Interviewer: The target is the Retrovirus-related Pol polyprotein from transposon 17.6, from Araneoidea.

Target sequence: MEKALEKVKGNLTQTPVLFAPDFKREFIVQTDASDLGIGVILTQRINGEELPILYLSRKFSGLEKRYSATKRECSAIIFVIKKLCYYLDGQKFKIETDHNPLIWLKTNAGNNPRLMRWALALQPFNYMIVHRPGKEIAHVDCLSRQ

Starting minibinder: MTRRRYRIDDYPVEIVRQEVRDIGPGVYDVTLEAVSDTGDERVVLFPRILAAPSADEAVRRVLADLRQIILN

Predicted structure:
């Protein structure tokens, strides 16, 4: 305890900023969409540790609850880029998810004005989708059900 | 636990958790949790350790981070 506190004090006196996100390092976003809502965790990997920065959740409306599972997962990614734009705009980042819904989005965007708007909203962002098995993202799934 | 209704640039939020601890001279550990007025959105800023001239100023600086999230 005392040793860790002294390291924090030393760092603060040399770099007196919030112990907060480091915009020089890649952001990692974990997303999940349940039948009830969206869960999001924003993290960074610093010195080998994944440090949580924030979590964010949103309940689905009645219309959104009727989306297919894949469409709900797409909506979660759209929610992320809109809400976390401050962190993600102009940055390379990873989106960790159980599956990649954006292949479906791009395939179906020509048939649906909403899907086209979602596809266009993603274009300016420098993201990479990373697959994570469902049990490795179970904590994000829990947030989506709050 | 202190609950407050709060407007940030016309986006109403309720601060449902605001914790600040003095962990050393001029060093503070701040946690904020906010819920939108409709209750649909929830944000938790993980603990921020920061140097500030007072606890009030430490909280104000973390609230500025919250504002950045809410405005989008």
């Amino acid at each position: 305890m005392e040793k860790a506190l002294e390291k924090v004090k030393g760092n603060l006196t040399q770099t007196p900023v919030l112990f907060a996100p480091d915009f020089k390092r890649e952001f990692i976003v974990q997303t999940d969409a349940s039948d009830l809502g969206i869960g999001v965790i924003l993290t960074q990997r610093i010195n080998g540790e994944e440090l949580p920065i924030l979590y964010l959740s949103r309940k689905f409306s009645g219309l959104e609850k009727r989306y297919s599972a894949t469409k709900r997962e797409c909506s979660a990614i759209i929610f992320v880029i809109k809400k976390l734009c401050y962190y993600l705009d102009g940055q390379k980042f990873k989106i960790e998810t159980d599956h990649n819904p954006l292949i479906w989005l791009k395939t179906n965007a020509g048939n649906n004005p909403r899907l086209m708007r979602w596809a266009l909203a993603l274009q300016p962002f420098n993201y990479m989708i990373v697959h994570r098995p469902g049990k490795e993202i179970a904590h994000v799934d829990c947030l989506s059900r709050q | 636990m202190t609950r407050r209704r709060y407007r940030i640039d016309d986006y109403p939020v309720e601060i449902v958790r605001q914790e600040v601890r003095d962990i050393g001279p001029g060093v503070y550990d701040v946690t904020l949790e906010a819920v939108s007025d409709t209750g649909d959105e929830r944000v938790v800023l993980f603990p921020r350790i920061l140097a500030a001239p007072s606890a009030d100023e430490a909280v104000r600086r973390v609230l500025a981070d919250l504002r950045q999230i809410i405005l989008n």

Designer: Every structure and binding outcome here is a prediction, with no measurement behind it.

Interviewer: The first candidate has E to S at position 41 and R to D at position 61. Binder E41 lies against target R58 and forms a salt bridge with target K83; R61 has no regular partner. Gain, loss or neutral?

Designer: A large predicted loss, with no reliable pose. Removing the salt bridge is a plausible cause, though the edits cannot be separated.

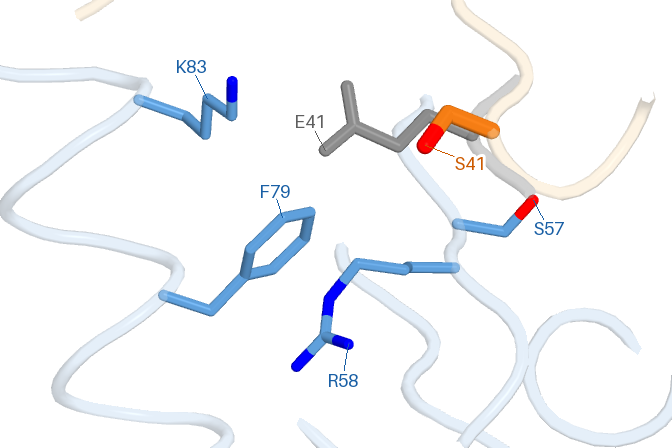
E to S at position 41, with the old side chain gray, the new one orange, and target S57, R58, F79 and K83 blue. These views use one predicted model apiece and draw its polar contacts as dashes; the description keeps to bonds found in a majority of the models.

Interviewer: Take P to R at position 25, F to K at position 46 and D to Q at position 65. Only F46 makes steady contact, covering target P52 through Y55 and pairing backbones with I53. Would the binder lose grip?

Designer: No, its predicted grip tightens, making this the running best. The pose shifts. K46 keeps the backbone bond and the contact with target Y55, Q65 grazes target P21 and Y87, and R25 stays clear. No single edit can take the credit.

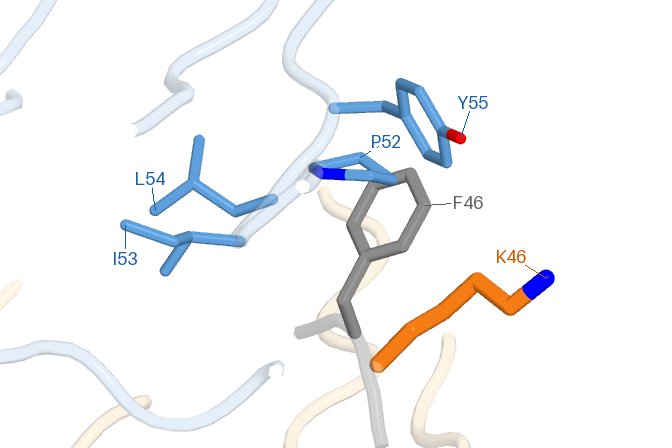
F to K at position 46, beside target P52, I53, L54 and Y55.

Interviewer: What about A to S at position 55 and L to A at position 71, both away from the interface? Should binding hold, rise or fall?

Designer: It is expected to rise, and both edits carry forward. Neither new residue engages the target, but binder I69 now meets target L84, suggesting an indirect adjustment of the helix.

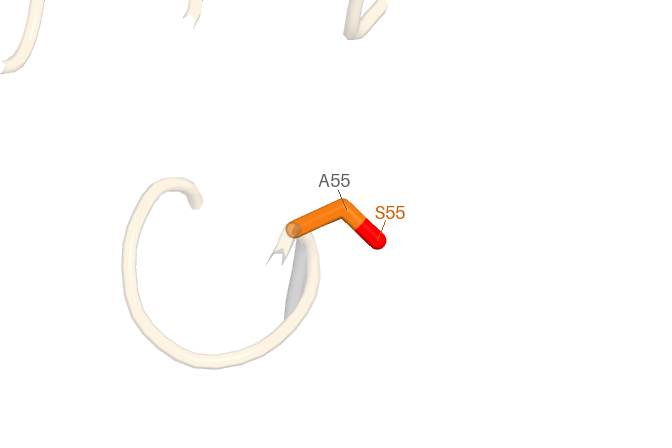
A to S at position 55, with the old binder laid onto the new pose and no target residue close enough to draw.

Interviewer: Consider I to G at position 23, G to L at position 26 and R to P at position 42. I23 grazes target L12, G26 has no partner, and R42 pairs backbones with target S57. Is affinity expected to increase?

Designer: No, a large decrease is expected, with no dependable pose. Replacing R42 may disturb the strand pairing, and proline also lacks a backbone NH to donate. The other edits could contribute.

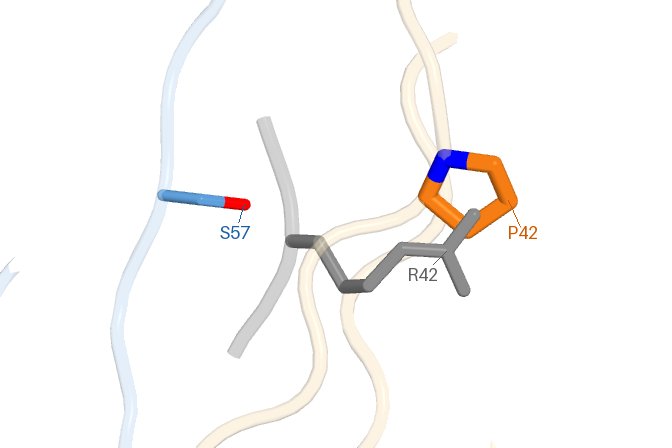
R to P at position 42 near target S57, with the variant laid onto the earlier pose.

Interviewer: Binder I70 only brushes target K83. Where does I to D at position 70 stand against the running best?

Designer: Behind it in predicted binding. D70 still just brushes K83, forming no salt bridge. The pose shifts and binder I69 leaves target Y87, so the charge may unsettle the helix's packing.

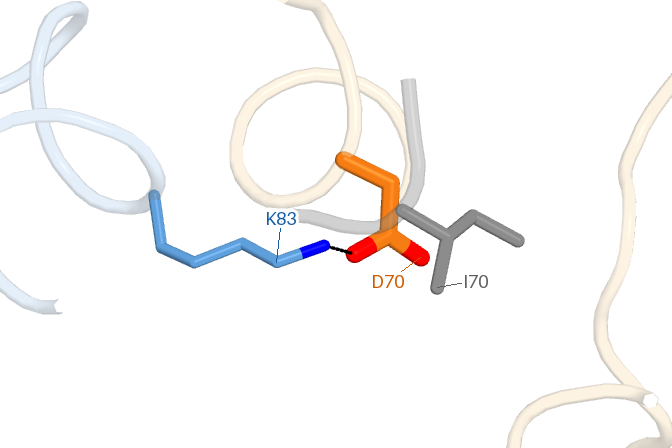
I to D at position 70, beside target K83.

Interviewer: Now I to V at position 23, K to F at position 46 and Q to E at position 68. I23 grazes target L12, K46 engages target I53 and Y55, and Q68 rests on target Y86. Could these boost binding?

Designer: No, they are predicted to reduce it. In a shifted pose, V23 is free, E68 keeps its contact, and F46 covers target L12 and P52 through Y55 without the backbone bond. Binder E41 loses target F79, and binder I69 loses target L84. Those losses may outweigh the broader aromatic contact.

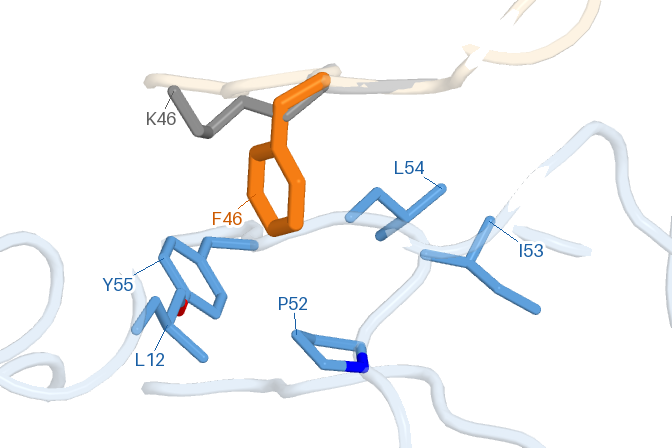
K to F at position 46 near target L12 and P52 through Y55, with the old binder laid onto the new pose.

Interviewer: This candidate has D to Q at position 40, R to L at position 42 and N to W at position 72. D40 and R42 pair backbones with target K59 and S57, while N72 skims target K82 and K83. Gain, loss or neutral?

Designer: A large computed loss, without a trustworthy pose. Disturbed backbone pairing is possible, but the responsible edit is unclear.

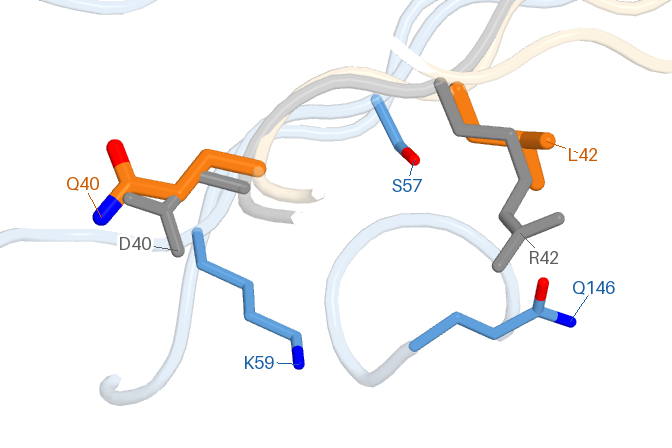
R to L at position 42 and D to Q at position 40, near target S57, K59 and Q146.

Interviewer: Binder I69 nestles against target L84 and Y87. Would I to L at position 69 loosen the grip?

Designer: Yes, the modelled grip loosens sharply. L69 only skims target L54, K83, L84 and Y87, although binder R48 gains target F19. Leucine branches farther from the backbone than isoleucine, so shape probably matters here beyond hydrophobicity.

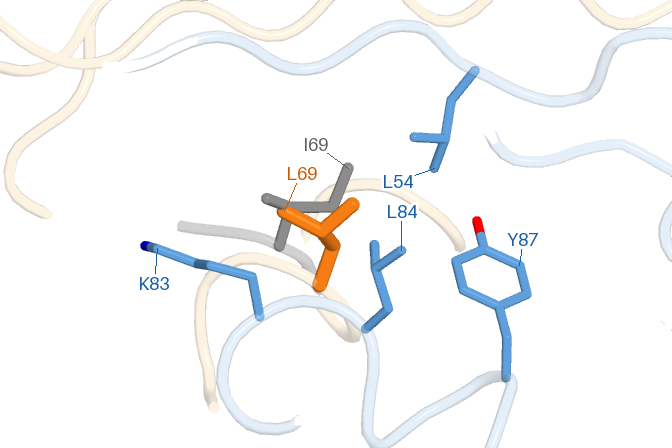
I to L at position 69, among target L54, K83, L84 and Y87.

Interviewer: Take E to D at position 41 and Q to Y at position 68. E41 contacts target R58, F79 and K83, and Q68 meets target Y86. Is binding kept, gained or lost?

Designer: A heavy loss is predicted, and the pose is uncertain. Aspartate keeps the charge but may be too short for the salt bridge to K83. The bulky tyrosine could also contribute.

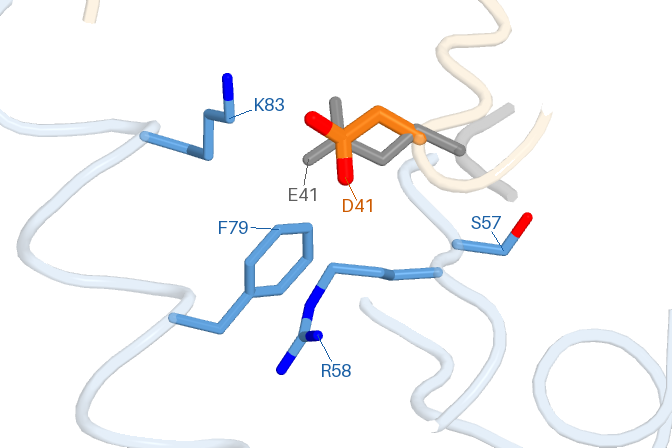
E to D at position 41, near target S57, R58, F79 and K83.

Interviewer: Binder P47 has no lasting target contact. Is P to Q at position 47 expected to increase affinity?

Designer: Yes, an increase is expected, and this becomes the running best. Q47 rests on target A20 and hydrogen-bonds to the target I53 backbone. Binder R48 gains target F19 and a backbone bond with A20, while binder Q65 settles on target Y87. Binder I69 loses target L84. Glutamine may both fit this spot and free the strand to engage the target loop.

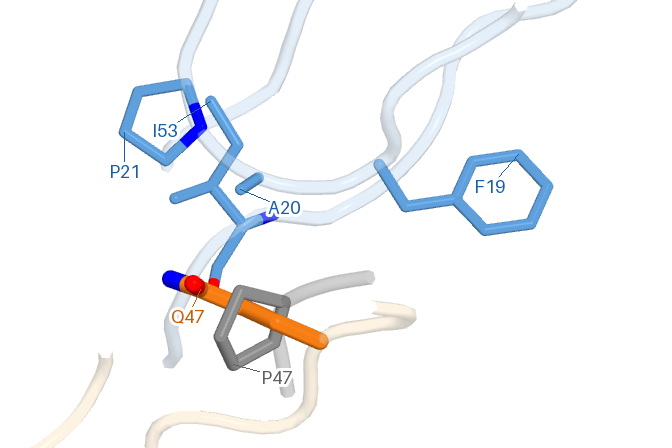
P to Q at position 47, near target F19, A20, P21 and I53.

Interviewer: Consider R to N at position 42, Q to F at position 65 and I to F at position 69. R42 pairs with target S57. Q65 touches target P21 and hydrogen-bonds to target Y87, which I69 also meets. Where does this candidate stand?

Designer: Far behind the running best in predicted binding, with no convincing pose. The rings may crowd Y87, and phenylalanine cannot supply glutamine's hydrogen bond, but replacing R42 may matter too.

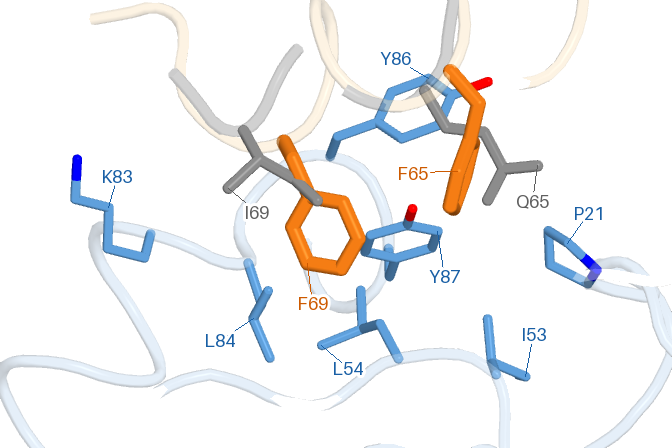
I to F at position 69 and Q to F at position 65, laid onto the earlier pose near target P21, L54, L84 and Y87.

Interviewer: Now I to V at position 23, E to I at position 41 and K to S at position 46. I23 is free, E41 engages target R58 and K83, and K46 now only brushes target P52 and I53. Could these boost binding?

Designer: No, predicted binding falls steeply. V23 stays free, S46 meets target L18, and I41 keeps R58 without the salt bridge. Binder Q47 loses its bond to target I53, and binder R48 leaves target F19 and A20. Weakening both ends of the strand may explain the fall.

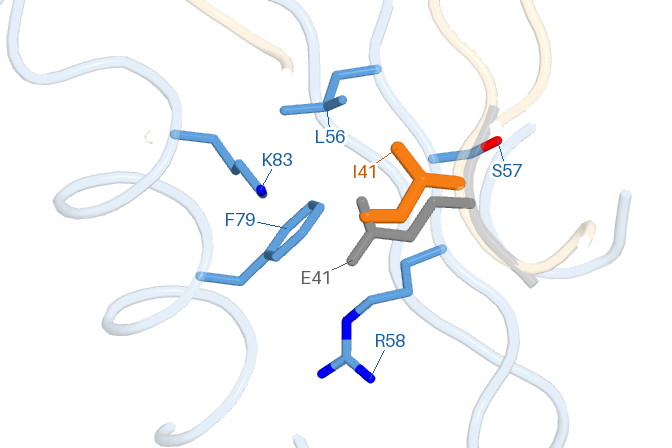
E to I at position 41, near target R58, F79 and K83.

Interviewer: Binder D40 pairs backbones with target K59. Should D to Y at position 40 keep, gain or lose binding?

Designer: It is expected to keep it, and the edit is not carried forward. Y40 retains the bond and leans on K59. Binder R48 trades target F19 for L18, and binder I69 regains target L84. A backbone contact probably leaves some freedom of side chain.

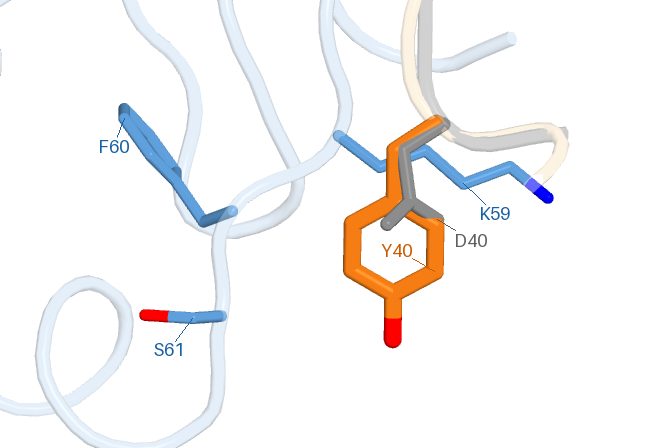
D to Y at position 40, beside target K59, F60 and S61.

Interviewer: Take V to L at position 27 and Q to W at position 47. V27 has no partner, while Q47 engages target A20 and I53. Is affinity expected to increase?

Designer: No, a large decrease is expected. L27 stays clear, and W47 keeps both contacts and adds target P21. The binder also gains contacts with target K59 and L54, but its R48 loses the backbone bond to A20. The bulky ring may displace that pairing, though its effect is not isolated.

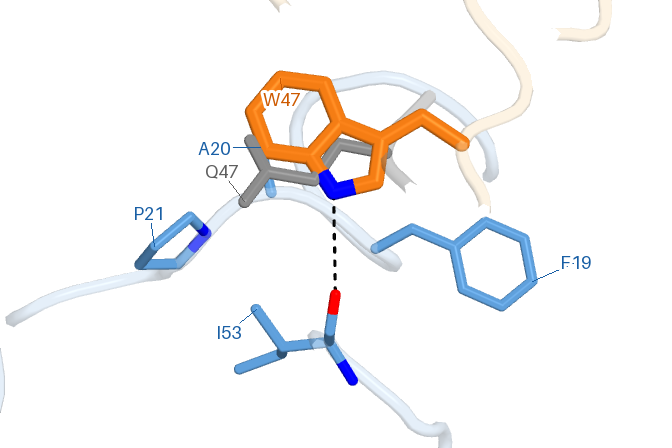
Q to W at position 47, near target F19, A20, P21 and I53.

Interviewer: What about I to M at position 23, which has no partner, with I to V at position 69, which touches target Y87? Where does that stand?

Designer: About level in predicted binding, so the running best stays. M23 remains free, and V69 rests on target L84 instead. Valine shares isoleucine's branching near the backbone, which may explain why it is tolerated and leucine is not.

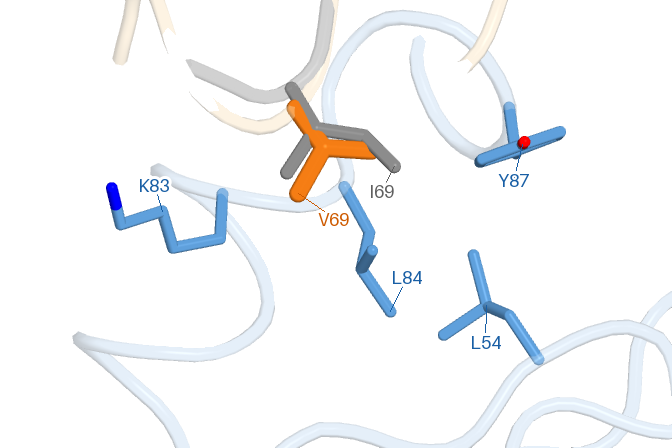
I to V at position 69, among target L54, K83, L84 and Y87.

Interviewer: Consider L to M at position 50 and Q to A at position 65. L50 makes no steady contact, while Q65 engages target P21 and Y87. Could these boost binding?

Designer: No, they are predicted to reduce it. M50 reaches target F19, and packing grows at target K59, L54 and L84. But A65 only grazes Y87, and binder Q47 and R48 lose their bonds to target I53 and A20. The missing hydrogen bonds may outweigh the added packing.

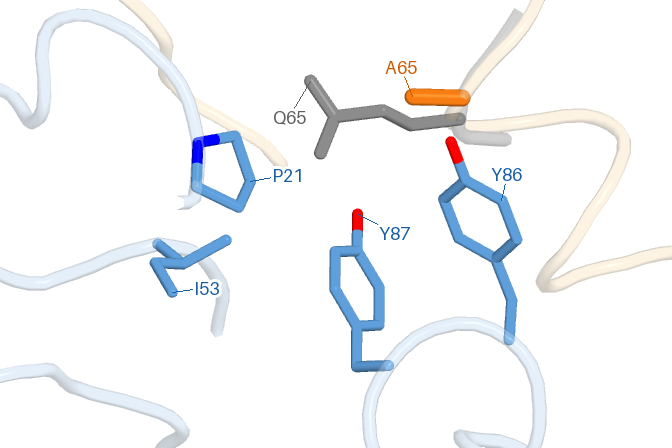
Q to A at position 65, near target P21, I53, Y86 and Y87.

Interviewer: Which design is best overall?

Designer: The one carrying binder R25, K46, Q47, S55, Q65 and A71. Its predicted binding is far better than the start's, with a confidently modelled interface.

Final sequence: MTRRRYRIDDYPVEIVRQEVRDIGRGVYDVTLEAVSDTGDERVVLKQRILAAPSSDEAVRRVLAQLRQIIAN

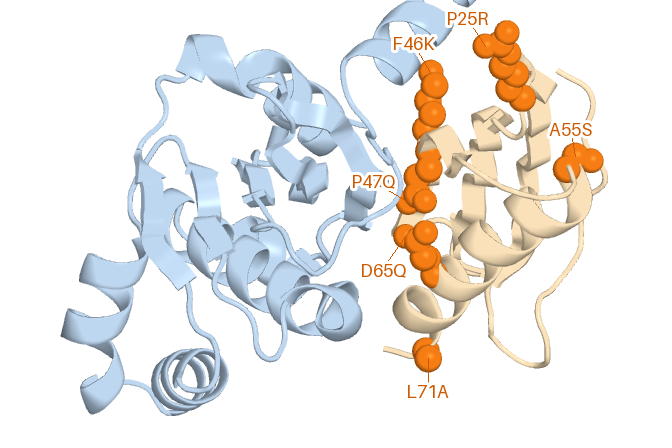
The final complex, with the target pale blue, the binder pale orange and side chains that differ from the start as orange spheres.

Interviewer: What does this target want from a binder?

Designer: The predictions favor backbone pairing from binder positions 40, 42, 44 and 48 to target K59, S57, Y55 and A20, with binder V43 and V44 against target L56 and Y55. They favor glutamate at 41 to reach target K83 and, most clearly, glutamine at 47. R42 and K46 look worth keeping, though neither is edited alone.

On the binder helix, they favor Q65 hydrogen-bonding to target Y87, Q68 against target Y86, and isoleucine or valine at 69. They disfavor leucine at 69, aspartate at 70 and, less certainly, large aromatics at 47, 65, 68 or 69. Extra packing does not appear to repay the loss of these hydrogen bonds.